# Mutating a minibinder against Ricinus communis agglutinin

The target was the ricin B-type lectin domain of agglutinin from Ricinus communis.

Target sequence: TQPFVTTIVGLYGMCLQANSGKVWLEDCTSEKAEQQWALYADGSIRPQQNRDNCLTTDANIKGTVVKILSCGPASSGQRWMFKNDGTILNLYNGLVLDVRRSDPSLKQIIVHPFHGNLNQIWLPL

Starting binder sequence: MSVYFEKIKSLSELKGKKGNVAVIVDKEGKEKLLIQYRKGKKVVLASAPLNEENIEEAAKFLGLSVEEFKKHGKKNKKNVDLEEIVEKIKKYFQ

Modelled complex:
């Protein structure tokens, strides 16, 4: 029942980071708390710093910017699956985690239909 | 779903593949590149020594200059037990 606490490495080897309800890719820094995530068996991905909050897509539309919101029921867009193709699939809407336009400087992580390019490939480490 | 681990000497063996690269420090204190890539329907995790040749190849693998890679690919994690990581990833990946 204990979550798997990990970093999540994405495009260009950068790390998924959360702060103030926002999530983006940032240069990795060892032991940086904002880059640690708790992966729960229920499929939720939660900032290690606040395990009552969940990675969320709150709309069922491609291009929706993901954010951190209070964890709720399974229909809340807060359940994800790490796939063998390297993607992170949202179980509510069937879209995958995606770095918008492959441009980390936009600081936008979205959900998008699968295409398998580098901006949709993730490594929990 | 199968996750496979291998050691490689050079990332040039991965030319044409798509995936991800992280910089780690293993439990013996050695710096390594950890590469994730797809081989058919399988996910492969490969490790390689962190040296200048492999840094150049890692940057190429990610579509970056060496300078960009060194900026972005800073050490992700220390005291990494690669066997433990592989086993945990096997449990999570479908």

All structures and binding effects described here were inferred by computation, not observed in experiments.

1. Q36F likely made the binder far tighter than the starting design, as modelled. On the binder's third strand, Gln36 had hydrogen-bonded to the backbone of target Trp122 and touched Leu123. Phenylalanine gave up that bond but lay against target Val9, Ile121, Trp122 and Leu123, suggesting that this largely nonpolar patch suited a ring better than a long polar side chain. This variant became the baseline.

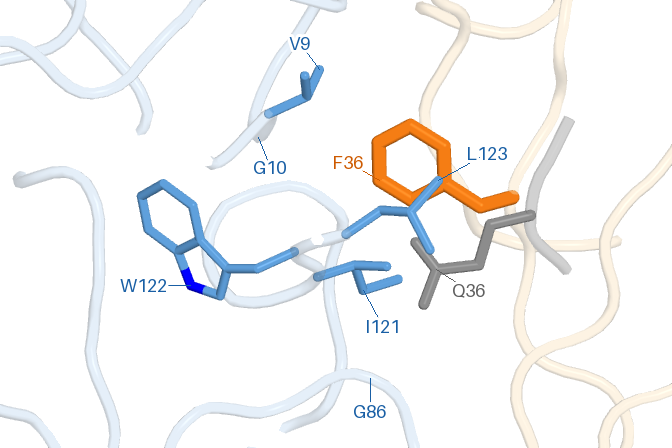
Q36F beside target Val9, Ile121, Trp122 and Leu123, with the old side chain gray, the new one orange and target residues blue. The close-ups each come from a single predicted structure, whose polar contacts are dashed; the text counts only contacts that most of the models share.

2. With L45M+Q94L, predicted binding came out about equal to the baseline. Methionine on the fourth strand met target Leu123 just as leucine had. At the binder's C-terminus, Leu94 lost glutamine's contact with target Met81 and its backbone hydrogen bond to Phe82, perhaps offset by new contacts at the N-terminus. Neither mutation was kept.

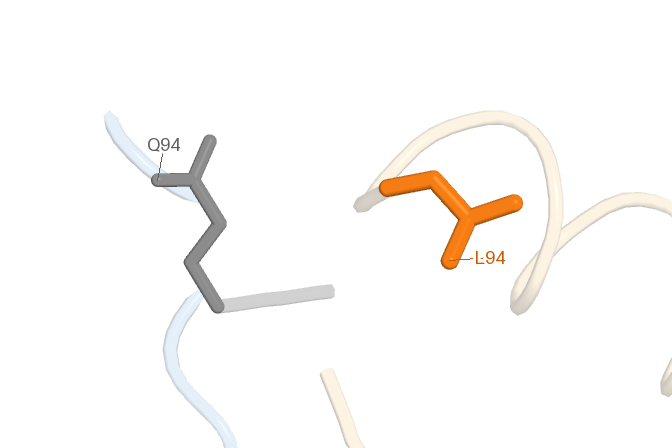
Q94L, with the old binder laid onto the new pose and no target residue near enough to draw.

3. S2E essentially left predicted binding where it was. Neither serine nor glutamate held a steady target contact from this loop position, so the baseline stood.

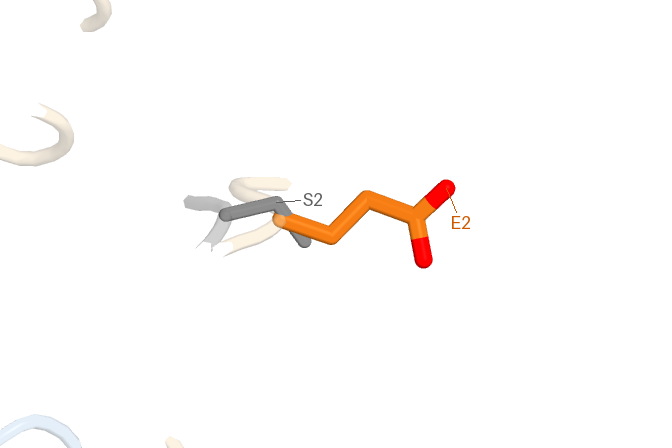
S2E, with no target residue near enough to draw.

4. I89Y was predicted to make the binder slightly looser than the baseline. Tyrosine on the third helix preserved the contact with target Leu123 and added a hydrogen bond to the Asn84 backbone. However, binder Lys18 let go of target Asn117 and Leu118, and binder Gln94 lost its bond to target Phe82, possibly the price of accommodating a larger residue.

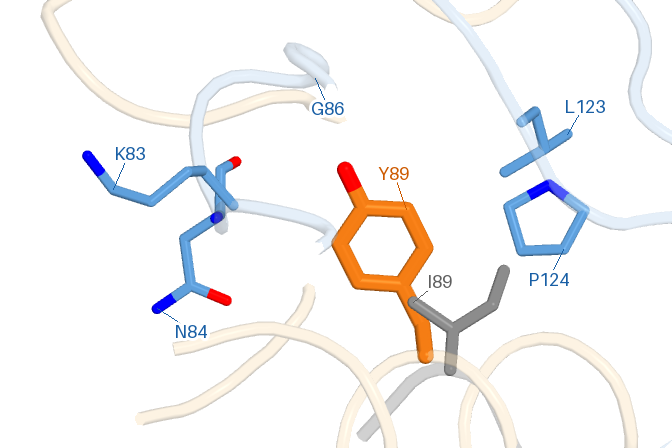
I89Y near target Asn84, Leu123 and Pro124.

5. With L34M+H72I, computed binding came out weaker than the baseline. Methionine on the third strand still touched target Leu125. On the second helix, Ile72 retained target Tyr12 but lost histidine's contact with Met14 and hydrogen bond to Asp27. Since the mutations came together, neither could be blamed alone.

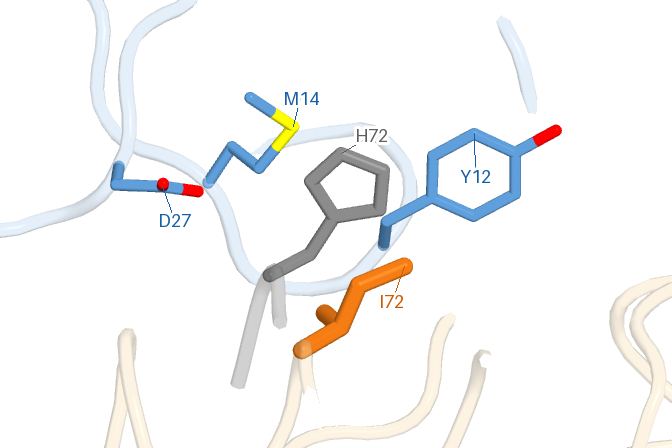
H72I near target Tyr12, Met14 and Asp27.

6. V21N+V80L pushed predicted binding sharply downward. Val21, on the binder's second strand, had shared a backbone hydrogen bond with target Gly13, whereas asparagine only grazed Tyr12 and Gly13. Binder loop residue 80 lost its faint contact with target Leu125. Asparagine favors strands less than valine does and may have disturbed the backbone pairing, but its effect was not isolated.

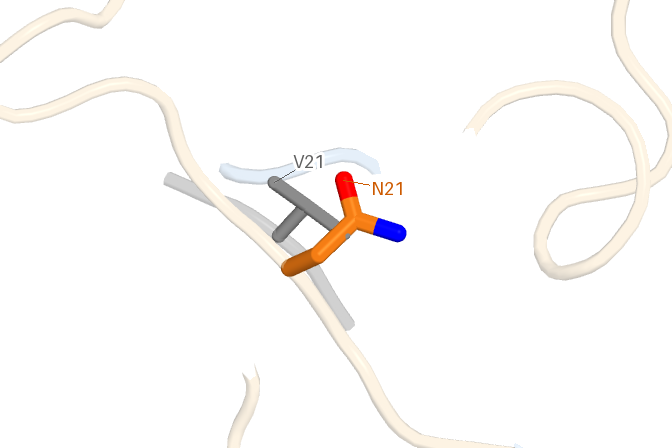
V21N, with no target residue near enough to draw.

7. F36L+G73A likely made the binder far looser than the baseline in the model. Of the target residues that phenylalanine had covered, leucine reached only Leu123, and the whole binder shifted. Position 73 on the second helix had no steady target contact before or after, though its added methyl group could have acted through the binder's fold.

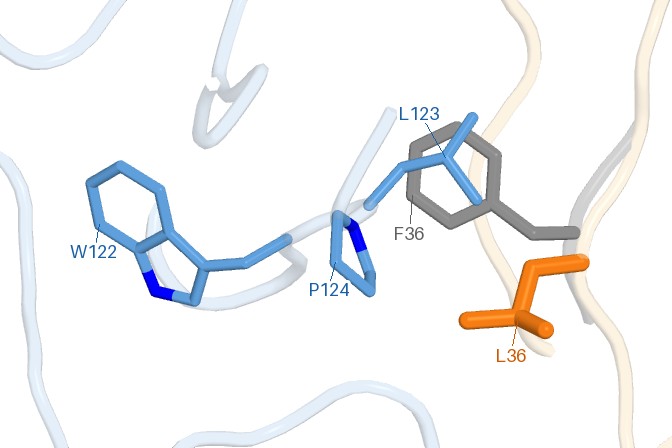
F36L near target Trp122, Leu123 and Pro124, with the old binder laid onto the new pose.

8. With K71H+I89W, modelled binding came out weaker than the baseline. His71 on the second helix lost lysine's glancing contact with target Asp27. Binder Trp89 kept target Leu123 and both touched Pro124 and hydrogen-bonded to its backbone, yet the binder moved and its Lys18 contacts disappeared. As with tyrosine, bulk at 89 may have been unwelcome, although K71H could have contributed.

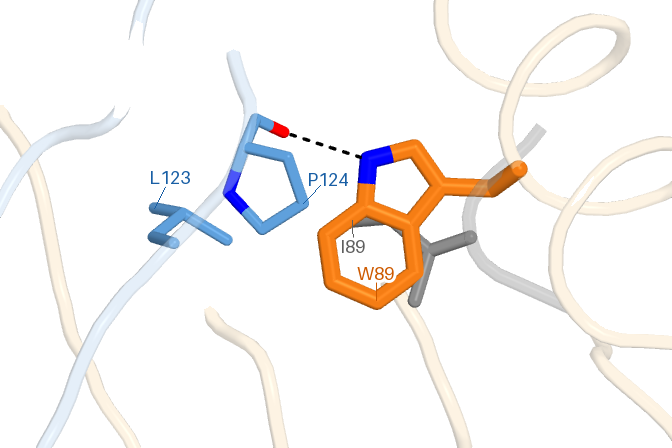
I89W near target Leu123 and Pro124.

9. F36S moved predicted binding essentially nowhere, and Phe36 stayed. Serine touched only target Leu123, giving up Val9, Ile121 and Trp122, so the contacts did not explain why it was tolerated. The result also cautioned against attributing the large drop with F36L+G73A simply to the missing ring.

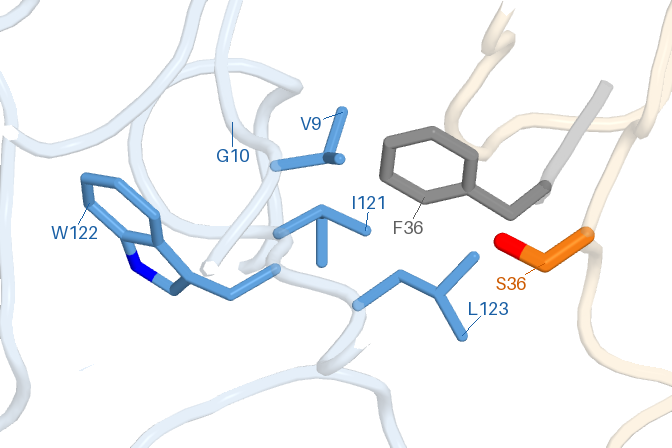
F36S near target Val9, Ile121, Trp122 and Leu123.

10. V43L was predicted to make the binder neither tighter nor looser. This fourth-strand position kept its backbone hydrogen bond with target Asn84 and its contact with Gly86, and leucine also reached Asp85. Meanwhile binder Arg38 lost its bond to the backbone of that aspartate, perhaps cancelling the gain. The baseline was unchanged.

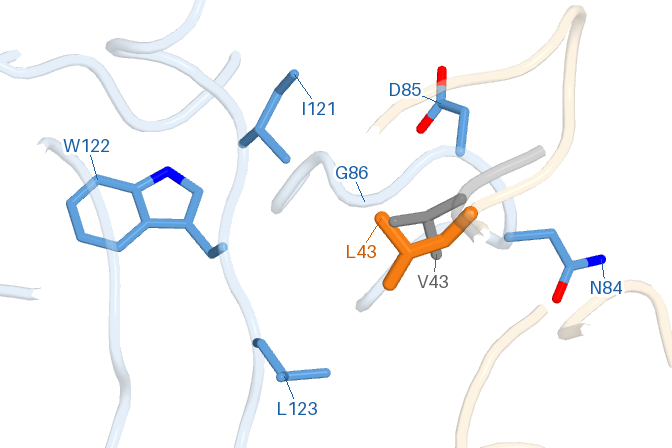
V43L near target Asn84, Asp85 and Gly86.

11. With Y92F, predicted binding came out stronger than the baseline. Tyr92 on the third helix had rested against target Phe4 alone, while phenylalanine also reached Leu39 and Tyr40. Removing the hydroxyl plausibly let the ring settle into this hydrophobic patch. Binder Met1 also gained contacts with target Phe82 and Lys83. The baseline now carried Q36F+Y92F.

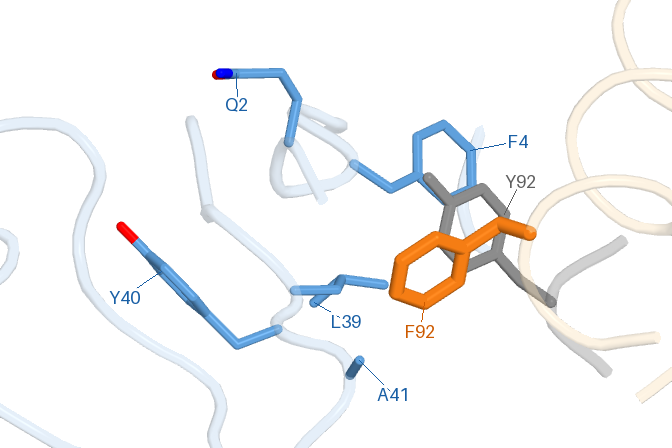
Y92F near target Phe4, Leu39 and Tyr40, with the old binder laid onto the new pose.

12. S2E+K41N basically left computed binding level. Binder residue 2 now hydrogen-bonded to target Asn84 through its backbone, which glutamate could do equally well. Loop residue 41 traded its backbone bond with target Asp85 for a light brush against Asn84 and Asp85, at no evident net cost. Neither mutation was retained.

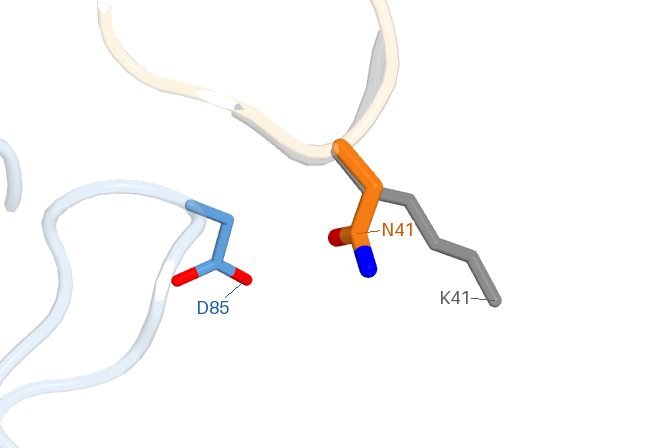
K41N near target Asp85.

13. M1Y+N76M likely left the modelled binder about as tight as the baseline, which stood. At the N-terminus, tyrosine preserved methionine's contacts with target Phe82, Lys83 and Pro124, though not the backbone bond to Phe82. On the second helix, Asn76 had leaned on target Cys28, whereas methionine only skimmed Cys28 and Ser30.

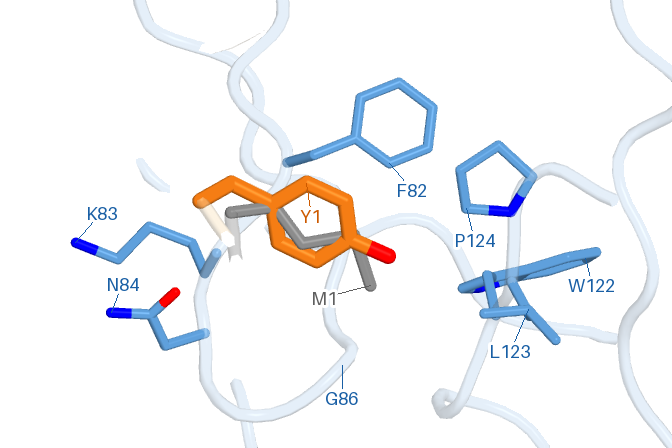
M1Y near target Phe82, Lys83 and Pro124.

14. With I8P+K18S, predicted binding came out about equal to the baseline, and neither was kept. Position 8 on the first strand had no steady target contact either way. Binder loop residue Lys18 had by now been only brushing target Gly116, Asn117, Leu118 and Ile121, so serine, which sat against Asn117, probably had little to replace.

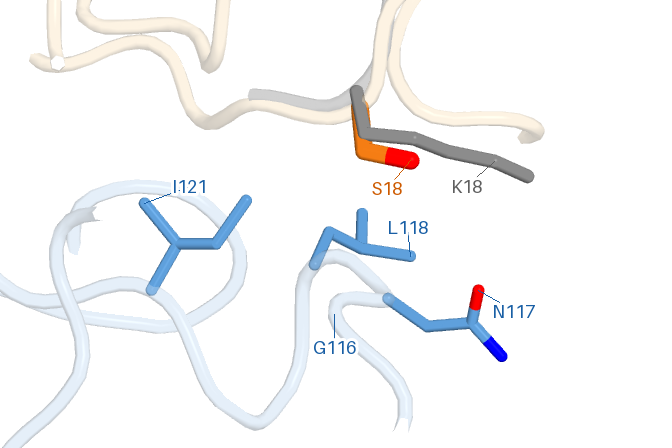
K18S near target Gly116, Asn117, Leu118 and Ile121.

15. H72W drove predicted binding steeply downward. Tryptophan still met target Tyr12 and Met14 but lost the hydrogen bond to Asp27, and binder Met1 came away from target Phe82 and Lys83. The large indole may have fitted poorly here and unsettled other parts of the interface.

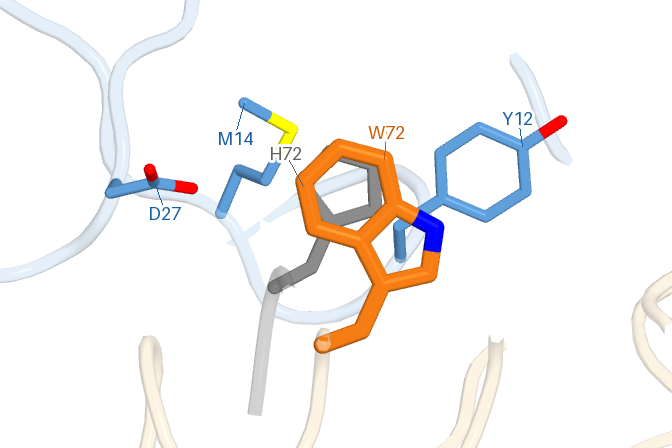
H72W near target Tyr12, Met14 and Asp27.

16. V43L+H72I was predicted to make the binder slightly tighter, and both joined the baseline. Binder Leu43 kept the backbone bond with target Asn84 and touched Gly86 instead of Asp85. Binder Ile72 held only target Tyr12, losing Met14 and Asp27, while binder Asn76 picked up target Gly13 and Met14. Histidine's hydrogen bond therefore seemed dispensable. On the earlier baseline, V43L had been neutral and H72I unfavorable alongside L34M, so neither could claim this small gain alone.

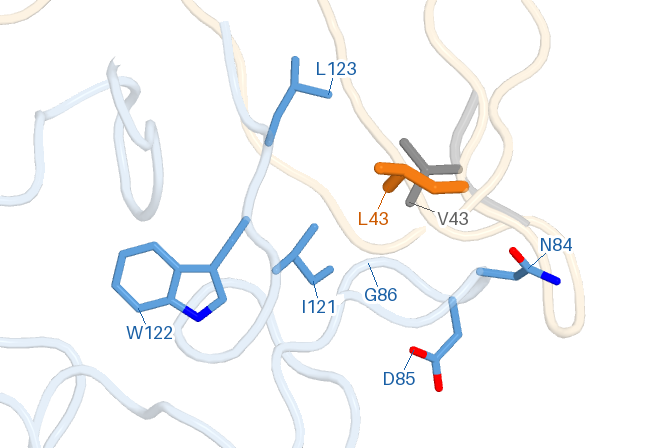
V43L beside target Asn84, Asp85, Gly86 and Leu123.

17. M1S pushed modelled binding downward and was not kept. Methionine had lain against target Phe82 and Pro124 and shared a backbone bond with Phe82. Serine instead hydrogen-bonded to target Asn84. Given that tyrosine had been tolerated alongside N76M, this position appeared to need a sizeable nonpolar surface.

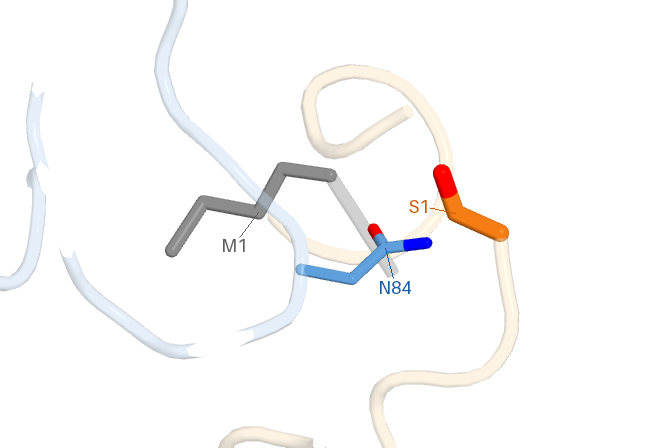
M1S near target Asn84, with the old binder laid onto the new pose.

The best design carried Q36F+V43L+H72I+Y92F and was predicted to bind far better than the start, with a confidently modelled interface.

Final binder sequence: MSVYFEKIKSLSELKGKKGNVAVIVDKEGKEKLLIFYRKGKKLVLASAPLNEENIEEAAKFLGLSVEEFKKIGKKNKKNVDLEEIVEKIKKFFQ

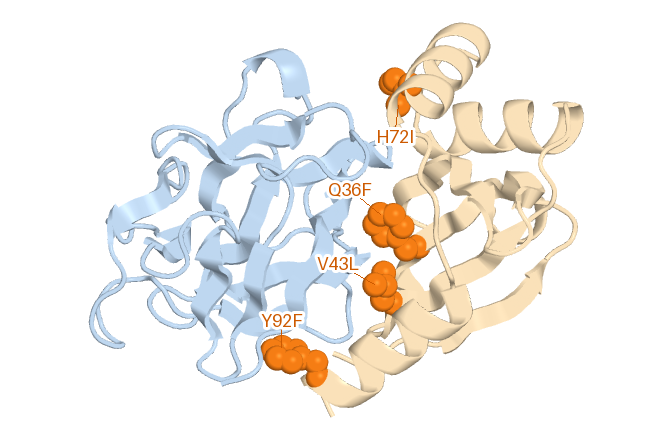
The final complex, with the target pale blue, the binder pale orange and side chains that differ from the start as orange spheres.

The predictions favored nonpolar side chains sized to the target's hydrophobic patches. The clearest gains came from phenylalanine at binder position 36, against target Val9 and Ile121 through Leu123, and at 92, against target Phe4, Leu39 and Tyr40, although serine at 36 did about as well for unexplained reasons. Binder position 1 suited a large residue such as methionine over target Phe82 and Pro124. Leucine at 43, beside target Gly86, and isoleucine at 72, on target Tyr12, helped slightly as a pair.

Around these, the final model had binder Leu34, Val80 and Ile85 against target Leu125, while polar binder residues Asn20, Arg38, Asn76 and Lys78 hydrogen-bonded to the target's backbone. The predictions argued against tryptophan at binder position 72, bulky aromatics at 89, serine at 1, and the pairs V21N+V80L, F36L+G73A and L34M+H72I. An extra local hydrogen bond was no assurance of better predicted binding when contacts elsewhere were lost.